Scientist: The target is the prevent-host-death protein from Methyloceanibacter marginalis.

Target sequence: MNAEPPFEIVGRQHGRPARLAIRCKDSHHWLCLTLREFESQMRFRQTLRDAVAYSDPPIPCPDALREPVSEEQWDAWFKKALGDFKEKEQSQ

Starting nanobody, numbered sequentially: QVQLQESGGGLVQAGGSLRLSCAVSGSISGIEVMGWYRQAPGKQREFVASIFGGVETSYRDSVKGRFTISRDNAKNTVYLQMNSLKPEDTAVYYCNANRRSPSRPYYFYSYWGQGTQVTVSS

A model of the two together, with the target as the first chain:
């Protein structure tokens, strides 16, 4: 199981609704979702795959997404990304 | 469109400091994420720092505690204060701006500056 997600939450804009800025690590593309959309997982998973598949200009597919990703792997990635982000917010 | 102009690069001795500036002009509505990236010869461009919503910052681990990103909304300018510089920080530094797209609301469109050279001598 690869604990390092191919994405990183780098910030949260306070507001209604609050929105996350999420960086795709290898391509440096940015995604924007509400916390609710990210935590539900389905919208984010689709948005991440669409960014890889349909970007203009095209971006390289991260190695971690070249094969089907198990539910356990998705859960590990979401927990890691949220955990890292919460630690960063507490130290800021 | 959006135009980015970096400045403040140069030659500095190890341990020294530089402050990079990036002036943002043009159609700046919807720009929510600004950042700095760098590229050394023969290497891939790498993330250095970002600022989201003017307040939320993130840093590459190797620069955390030494570099500070900030934004002056009145001047539409983003800064990178670089302290305790090391020869490993030598690179061309690029400013990056990211606009929310109305037609693709989950995505940003990225704009890049031309870069400014930072050289840290030992």
């Amino acid at each position: 199981m690869n604990a390092e997600p191919p994405f990183e939450i780098v910030g949260r804009q306070h507001g209604r609704p609050a929105r996350l800025a999420i960086r795709c690590k290898d391509s440096h593309h940015w995604l924007c979702l509400t916390l609710r959309e990210f935590e539900s997982q389905m919208r984010f998973r689709q948005t991440l795959r669409d960014a890889v598949a349909y970007s203009d200009p095209p971006i390289p597919c991260p190695d971690a997404l070249r094969e089907p990703v198990s539910e356990e792997q998705w859960d590990a990635w979401f927990k890691k990304a949220l955990g890292d982000f919460k630690e960063k917010e507490q130290s800021q | 469109q959006v135009q980015l102009q970096e400045s403040g690069g140069g030659l500095v001795q190890a341990g020294g400091s530089l402050r990079l500036s990036c002036a943002v002009s043009g159609s700046i509505s919807g720009i929510e994420v600004m950042g700095w990236y760098r590229q050394a010869p023969g290497k891939q461009r790498e993330f250095v720092a970002s600022i989201f919503g003017g307040v939320e910052t993130s840093y590459r681990d190797s620069v955390k505690g030494r570099f500070t990103i900030s934004r002056d909304n009145a001047k539409n300018t983003v800064y990178l204060q670089m302290n305790s510089l090391k020869p490993e920080d030598t690179a061309v530094y690029y400013c990056n701006a990211n606009r929310r797209s109305p037609s693709r609301p989950y995505y940003f469109y990225s704009y890049w500056g031309q870069g400014t050279q930072v050289t840290v001598s030992s």

All structures and outcomes here come from computation, not from an assay.

Round one changes the binder's serine 50 to asparagine, asparagine 96 to histidine and tyrosine 106 to arginine. Ser50 rests on target Trp30, which Asn96 grazes; Tyr106 pairs backbones with target Cys32 and contacts Leu33, Glu37, Arg43 and Thr47. Does predicted recognition improve?

Colleague: No, it worsens greatly, with no reliable pose. Arginine beside target Arg43 might be repelled, but any of the three could be responsible.

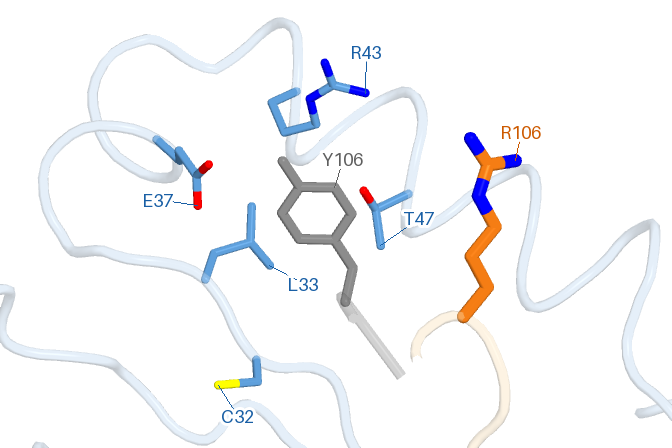
Tyrosine 106 to arginine, overlaid on the parent pose near Cys32, Glu37 and Arg43, with old side chains gray, new ones orange and target residues blue. The close-ups each come from a single predicted structure, whose polar contacts are dashed; the text counts only contacts that most of the models share.

Scientist: Next come serine 58 to tryptophan and tyrosine 107 to glycine. Ser58 hydrogen-bonds to target Glu8; Tyr107 lies against target Leu31, Thr47 and Ala51. How's modelled binding affected?

Colleague: Negatively, and the placement is uncertain. Glycine probably leaves a hydrophobic patch uncovered, while tryptophan may crowd a small polar site.

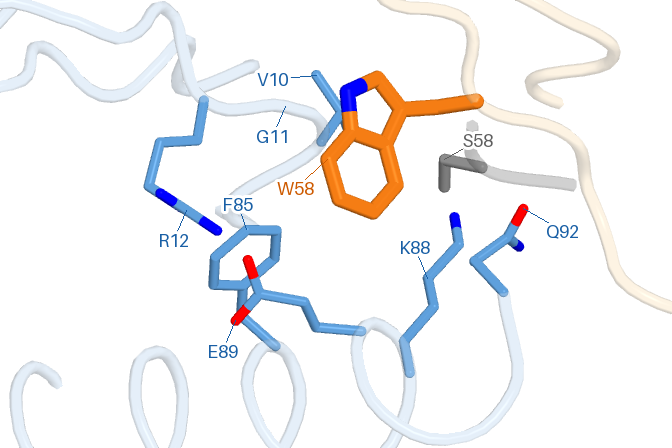
Serine 58 to tryptophan, near target Val10, Phe85 and Lys88.

Scientist: Briefly: asparagine 98 to tryptophan, arginine 100 to tyrosine, phenylalanine 108 to isoleucine, and predicted binding? Asn98 touches target Trp30, Arg100 meets Arg19 and Cys32, and Phe108 covers Trp30 through Cys32.

Colleague: They impair it, leaving no dependable pose. Removing a like-charge pairing may not make up for disturbed packing around target Trp30.

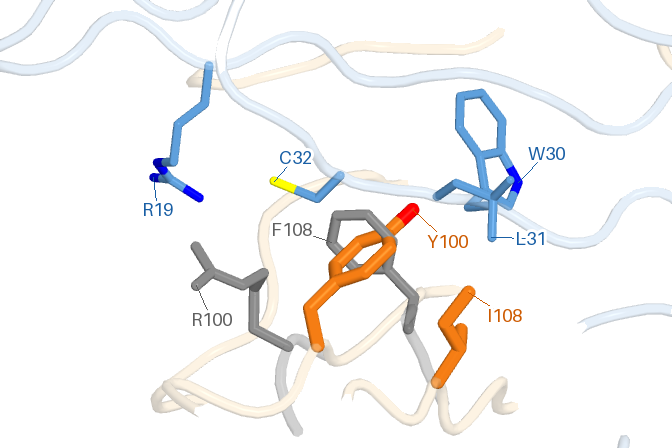
Phenylalanine 108 to isoleucine and arginine 100 to tyrosine, overlaid on the parent pose by target Arg19 and Trp30.

Scientist: What's the computed verdict on serine 29 to phenylalanine and serine 58 to threonine: help, hindrance or neither? Ser29 has no lasting contact; Ser58 meets target Glu8 and Val10.

Colleague: Neither, really, so the parent sequence stays. Phe29 finds no partner, and Thr58 hydrogen-bonds to target Val10's backbone instead of Glu8, apparently an even trade.

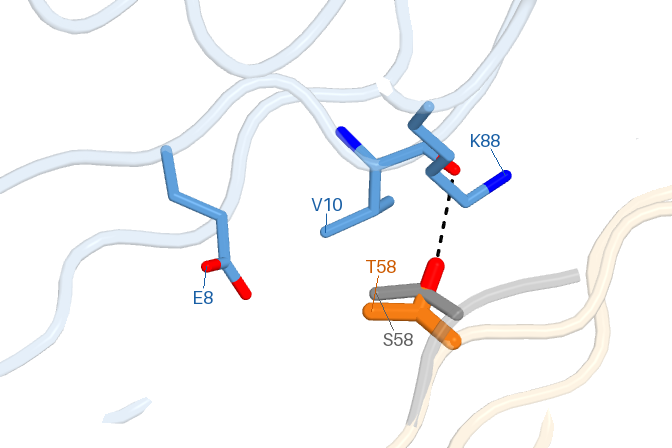
Serine 58 to threonine, beside target Glu8 and Val10.

Scientist: Take glutamate 32 to aspartate, asparagine 98 to glutamate and tyrosine 106 to tryptophan. Glu32 forms a salt bridge with target Arg19, Asn98 touches Trp30, and Tyr106 adjoins Cys32. Does modelled complementarity improve?

Colleague: No, predicted binding worsens sharply, without a trustworthy pose. A shorter acid, a charge against target Trp30 and a bulkier ring are all possible causes.

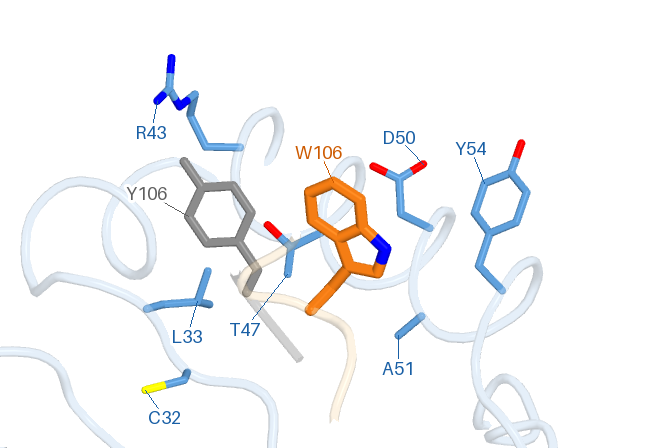
Tyrosine 106 to tryptophan, near target Cys32, Arg43 and Thr47.

Scientist: Do phenylalanine 52 to glutamine and arginine 100 to serine improve predicted recognition? Phe52 spans target Gly11, Arg12, Gln13 and Ala21; Arg100 lies against Arg19 and Cys32.

Colleague: No, it worsens. No convincing pose emerges, so contacts can't tell us why.

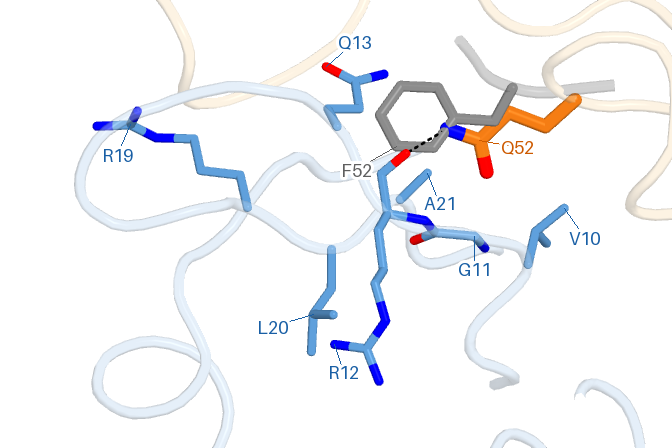
Phenylalanine 52 to glutamine, by target Gly11, Gln13 and Ala21.

Scientist: How's computed binding affected by valine 33 to aspartate and tyrosine 106 to asparagine? Val33 sits on target Trp30, and Tyr106 on Leu33, Glu37, Arg43 and Thr47.

Colleague: Very negatively, and the pose is unresolved. Burying an acid against an indole ring is probably costly, as may be losing tyrosine's broad surface.

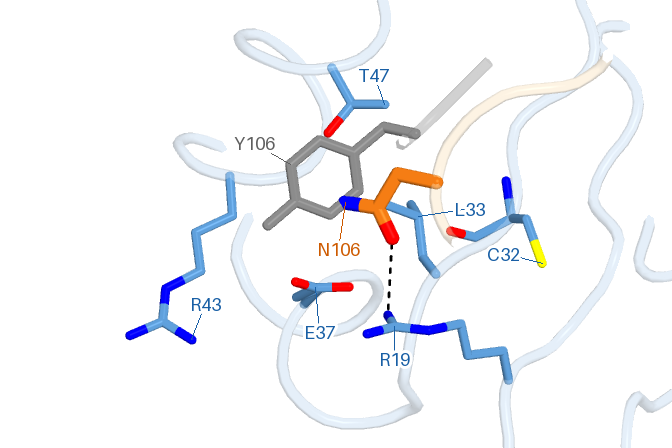
Tyrosine 106 to asparagine, near target Leu33, Glu37 and Thr47.

Scientist: Briefly: phenylalanine 52 to asparagine, glutamate 56 to serine, tyrosine 109 to lysine, and predicted binding? Phe52 covers target Gly11 through Gln13, Glu56 touches Gly11, and Tyr109 has no stable partner.

Colleague: They improve it, making this the parent sequence. Asn52 hydrogen-bonds to target Gln13 and Arg12's backbone, Ser56 skims Val10 and Gln92, and Lys109 stays free. Binder Glu32 trades its salt bridge for a bond to target Gln13. The new polar contacts may suit this strand, though no mutation is isolated.

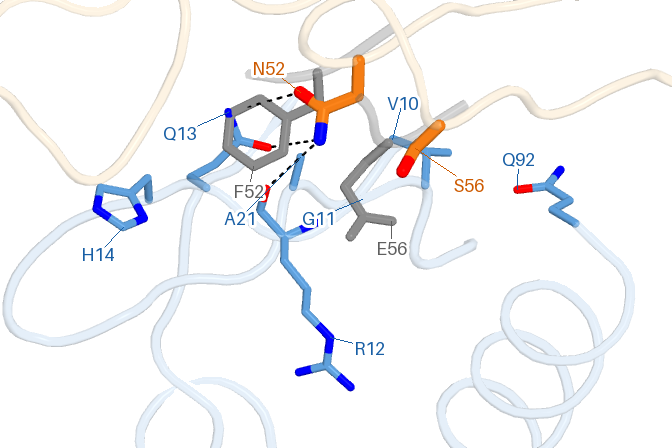
Phenylalanine 52 to asparagine and glutamate 56 to serine, along target Val10 to Gln13.

Scientist: What's the predicted verdict on asparagine 52 to phenylalanine and proline 105 to glycine? Asn52 has those hydrogen bonds, and Pro105 brushes target Arg19 and Cys32.

Colleague: A hindrance. Phe52 regains its packing but cannot make the side-chain bonds, and Gly105 only grazes target Cys32. Glycine may also loosen the CDR3 loop.

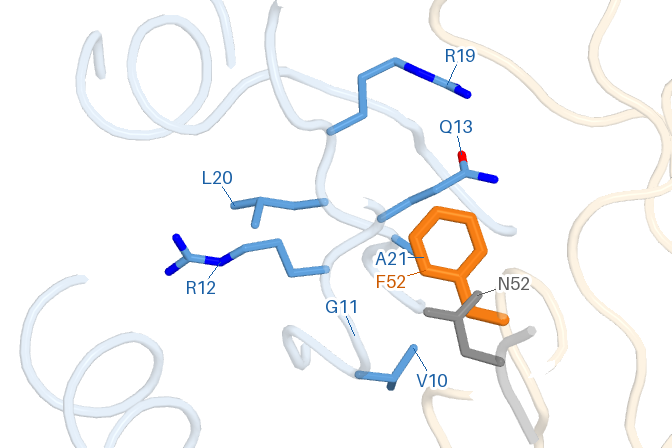
Asparagine 52 to phenylalanine, by target Arg12, Gln13 and Ala21.

Scientist: Consider glutamate 32 to leucine, tyrosine 106 to alanine and tyrosine 107 to leucine. Glu32 bonds to target Gln13, Tyr106 pairs with Cys32, and Tyr107 contacts Leu31, Asp50, Ala51 and Tyr54. Does modelled complementarity improve?

Colleague: No, predicted binding worsens. Ala106 keeps the backbone bond, but Leu32 loses target Gln13, Leu107 loses Leu31, and binder Phe108 unpairs from target Trp30. The smaller side chains may support the loop less well.

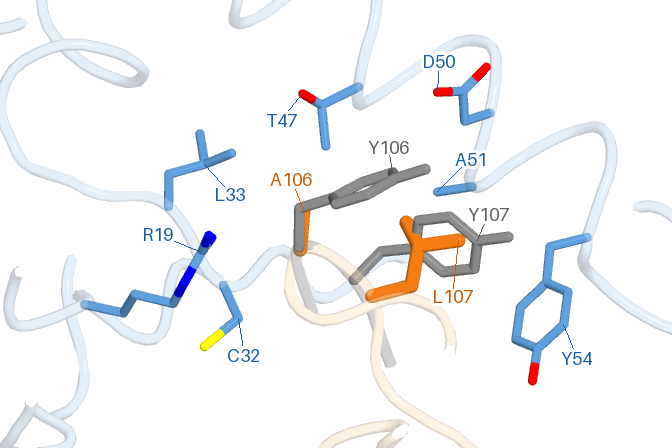
Tyrosine 107 to leucine and tyrosine 106 to alanine, near target Cys32, Ala51 and Tyr54.

Scientist: Do asparagine 52 to threonine and serine 56 to tyrosine improve predicted recognition? Asn52 meets target Gly11 through Gln13, while Ser56 hardly reaches Val10 and Gln92.

Colleague: Yes, and both carry forward. Thr52 keeps only target Gly11, but Tyr56 packs against Gly11, Arg12, Phe85, Lys88 and Glu89, hydrogen-bonding to Glu89. A ring bridging the strand and helix plausibly explains the gain.

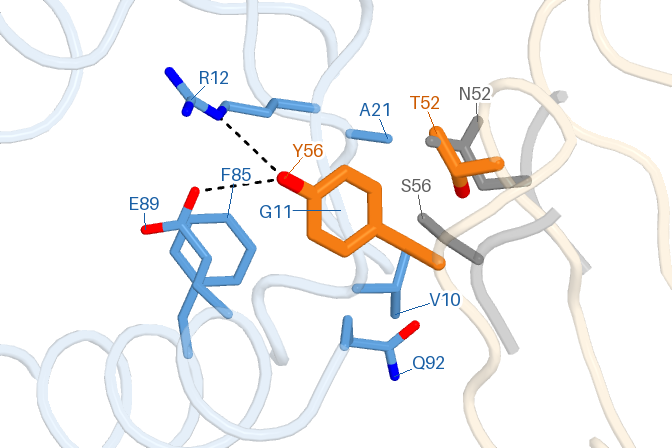
Serine 56 to tyrosine and asparagine 52 to threonine, by target Gly11, Phe85 and Glu89.

Scientist: How's modelled binding affected by tyrosine 56 to serine and phenylalanine 108 to glutamate? Tyr56 makes that bridge; Phe108 contacts target Ala21 and Trp30 through Cys32.

Colleague: Very negatively. Ser56 only skims target Val10, Gly11 and Gln92, while Glu108 shifts toward Tyr54 through Asp56. Giving up both aromatic contacts together probably costs too much.

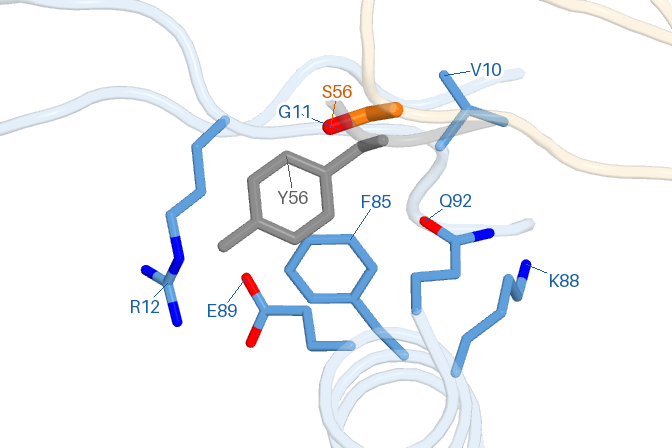
Tyrosine 56 to serine, near target Gly11, Phe85 and Glu89.

Scientist: Briefly: tyrosine 56 to aspartate, serine 110 to glycine, and predicted binding? Tyr56 reaches target Phe85 and Glu89; Ser110 brushes His28 and Trp30.

Colleague: They impair it. Asp56 touches target Gly11 and bonds to Arg12's backbone, and Gly110 grazes the target's own Asp56. Aspartate seems too short to reach the helix, and its charge ill suited to Glu89.

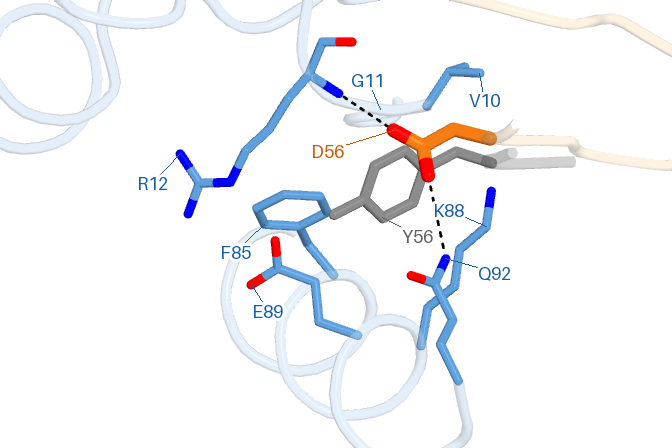
Tyrosine 56 to aspartate, near target Arg12 and Glu89.

Scientist: Your computed verdict on threonine 52 to asparagine, arginine 99 to glutamine and phenylalanine 108 to glutamate? Thr52 touches target Gly11, Arg99 has no regular contact, and Phe108 pairs backbones with Trp30.

Colleague: Neither help nor hindrance, so none is kept. Asn52 adds a bond to target Gln13, Gln99 stays free, and Glu108 pairs backbones with target Asp56. Binder Pro105 replaces Tyr106 as target Cys32's partner, so gains and losses may cancel.

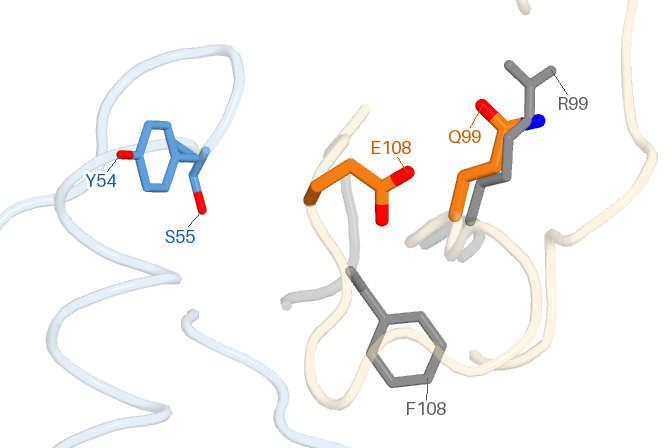
Phenylalanine 108 to glutamate and arginine 99 to glutamine, with the parent overlaid on the new pose, near target Tyr54 and Ser55.

Scientist: Do tyrosine 56 to phenylalanine and arginine 100 to tyrosine improve modelled complementarity? Tyr56 hydrogen-bonds to target Glu89; Arg100 touches Arg19 and Cys32.

Colleague: No, predicted binding worsens. Phe56 still packs against the helix but lacks the Glu89 bond, and Tyr100 keeps only target Cys32. The hydroxyl may matter, though losing Arg100 could too.

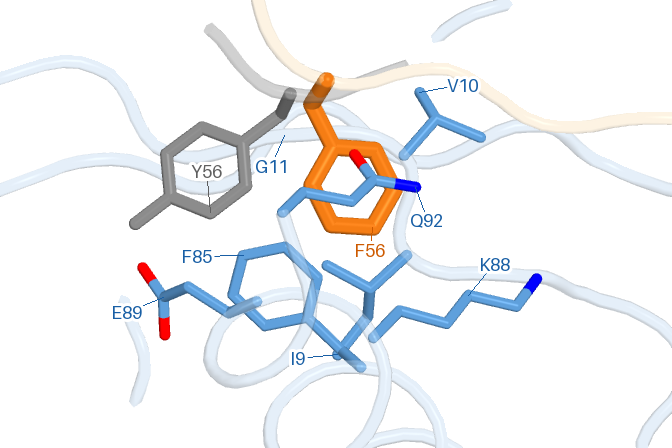
Tyrosine 56 to phenylalanine, by target Phe85, Lys88 and Glu89.

Scientist: Now tyrosine 56 to glutamate, asparagine 98 to glutamate and tyrosine 106 to phenylalanine. Tyr56 bonds to target Glu89, Asn98 touches Trp30, and Tyr106 bonds to Arg43 and Cys32. Does predicted recognition improve?

Colleague: No, it falls steeply, with no credible pose. Acids facing target Glu89 and Trp30 are plausible liabilities, and Phe106 has no hydroxyl to offer.

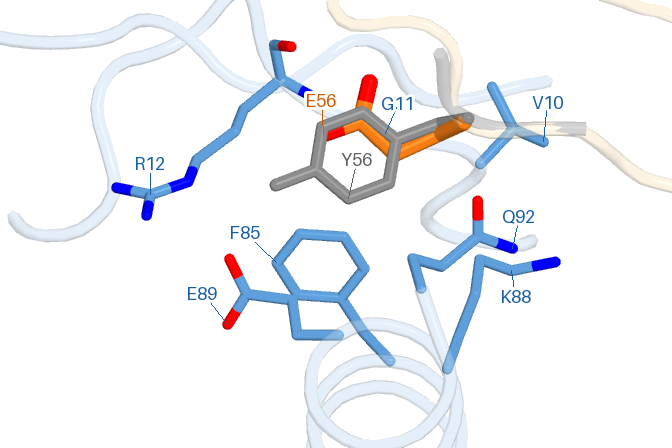
Tyrosine 56 to glutamate, overlaid on the parent pose near target Phe85 and Glu89.

Scientist: How's computed binding affected by threonine 52 to phenylalanine and serine 58 to threonine? Thr52 touches target Gly11; Ser58 meets Glu8 and Val10.

Colleague: It isn't, really, and the parent sequence stands. Phe52 spreads over target Gly11 through Gln13 and Ala21, and Thr58 bonds to Lys88 instead of Glu8. Contacts lost at target Trp30 may offset the extra packing.

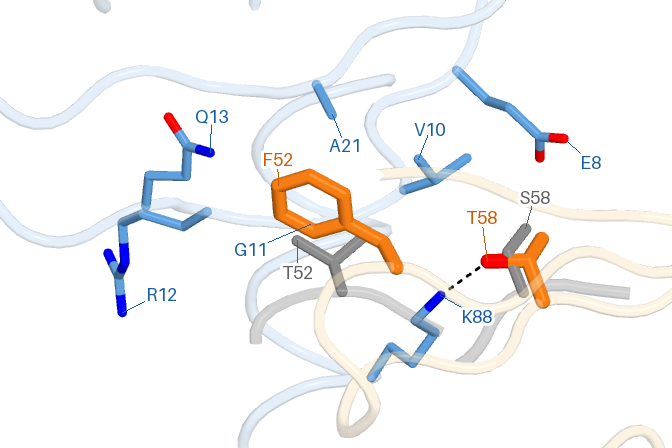
Threonine 52 to phenylalanine and serine 58 to threonine, near target Glu8, Gln13 and Lys88.

Scientist: Briefly: arginine 99 to glutamine, phenylalanine 108 to glutamate, and predicted binding? Arg99 lacks a steady partner; Phe108 lies on target Ala21 and Trp30 through Cys32.

Colleague: They improve it, and both join the parent sequence. Gln99 remains free, while CDR3 slides by one residue: Pro105 pairs backbones with target Cys32, Tyr107 with Trp30, and Glu108 with Asp56. This register probably fits better. The same pair brought no gain alongside Asn52, so threonine seems preferable there in this setting.

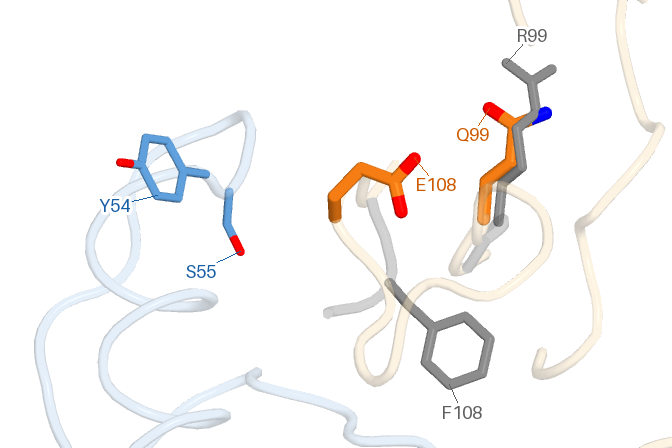
Phenylalanine 108 to glutamate and arginine 99 to glutamine, near target Tyr54 and Ser55, with the earlier binder superimposed on the new pose.

Scientist: Your predicted verdict on arginine 104 to asparagine and tyrosine 106 to tryptophan? Arg104 grazes target Arg19 and Cys32; Tyr106 nestles against Leu31, Thr47, Asp50 and Ala51.

Colleague: A major hindrance. Asn104 just reaches target Tyr54, and Trp106 takes the Cys32 backbone bond from Pro105. The larger ring may not fit tyrosine's site, pushing the loop out of register.

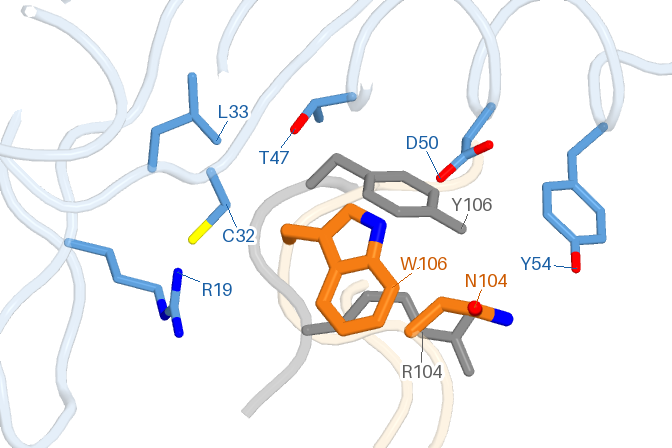
Tyrosine 106 to tryptophan and arginine 104 to asparagine, with the parent overlaid on the new pose, near target Cys32, Thr47 and Tyr54.

Scientist: Which design comes out best?

Colleague: The one carrying Thr52, Tyr56, Gln99, Glu108 and Lys109. It has a confidently modelled interface and is predicted to bind far better than the start.

Its sequence: QVQLQESGGGLVQAGGSLRLSCAVSGSISGIEVMGWYRQAPGKQREFVASITGGVYTSYRDSVKGRFTISRDNAKNTVYLQMNSLKPEDTAVYYCNANQRSPSRPYYEKSYWGQGTQVTVSS

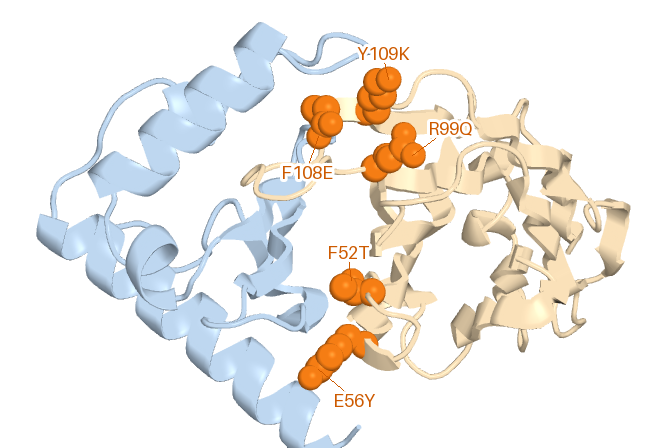
The final complex, with the target pale blue, the binder pale orange and side chains that differ from the start as orange spheres.

Scientist: What does this target want from a binder?

Colleague: The predictions favor tyrosine at binder position 56, bridging target Gly11 and Phe85 and bonding to Glu89, with threonine at 52 and a small hydroxyl residue at 58. They favor backbone pairing from Pro105, Tyr107 and Glu108, with Tyr106 against the helix at target Thr47 to Ala51. Target Trp30 is covered by uncharged binder residues: Val33, Phe47, Ser50, Asn98 and Tyr107.

They argue against acids at binder positions 33, 56 and 98, shrinking Tyr107, and replacing Tyr56, Tyr106 or Arg100, despite the last one's nearness to target Arg19. Those mutations always came with others, so each individual preference remains an inference.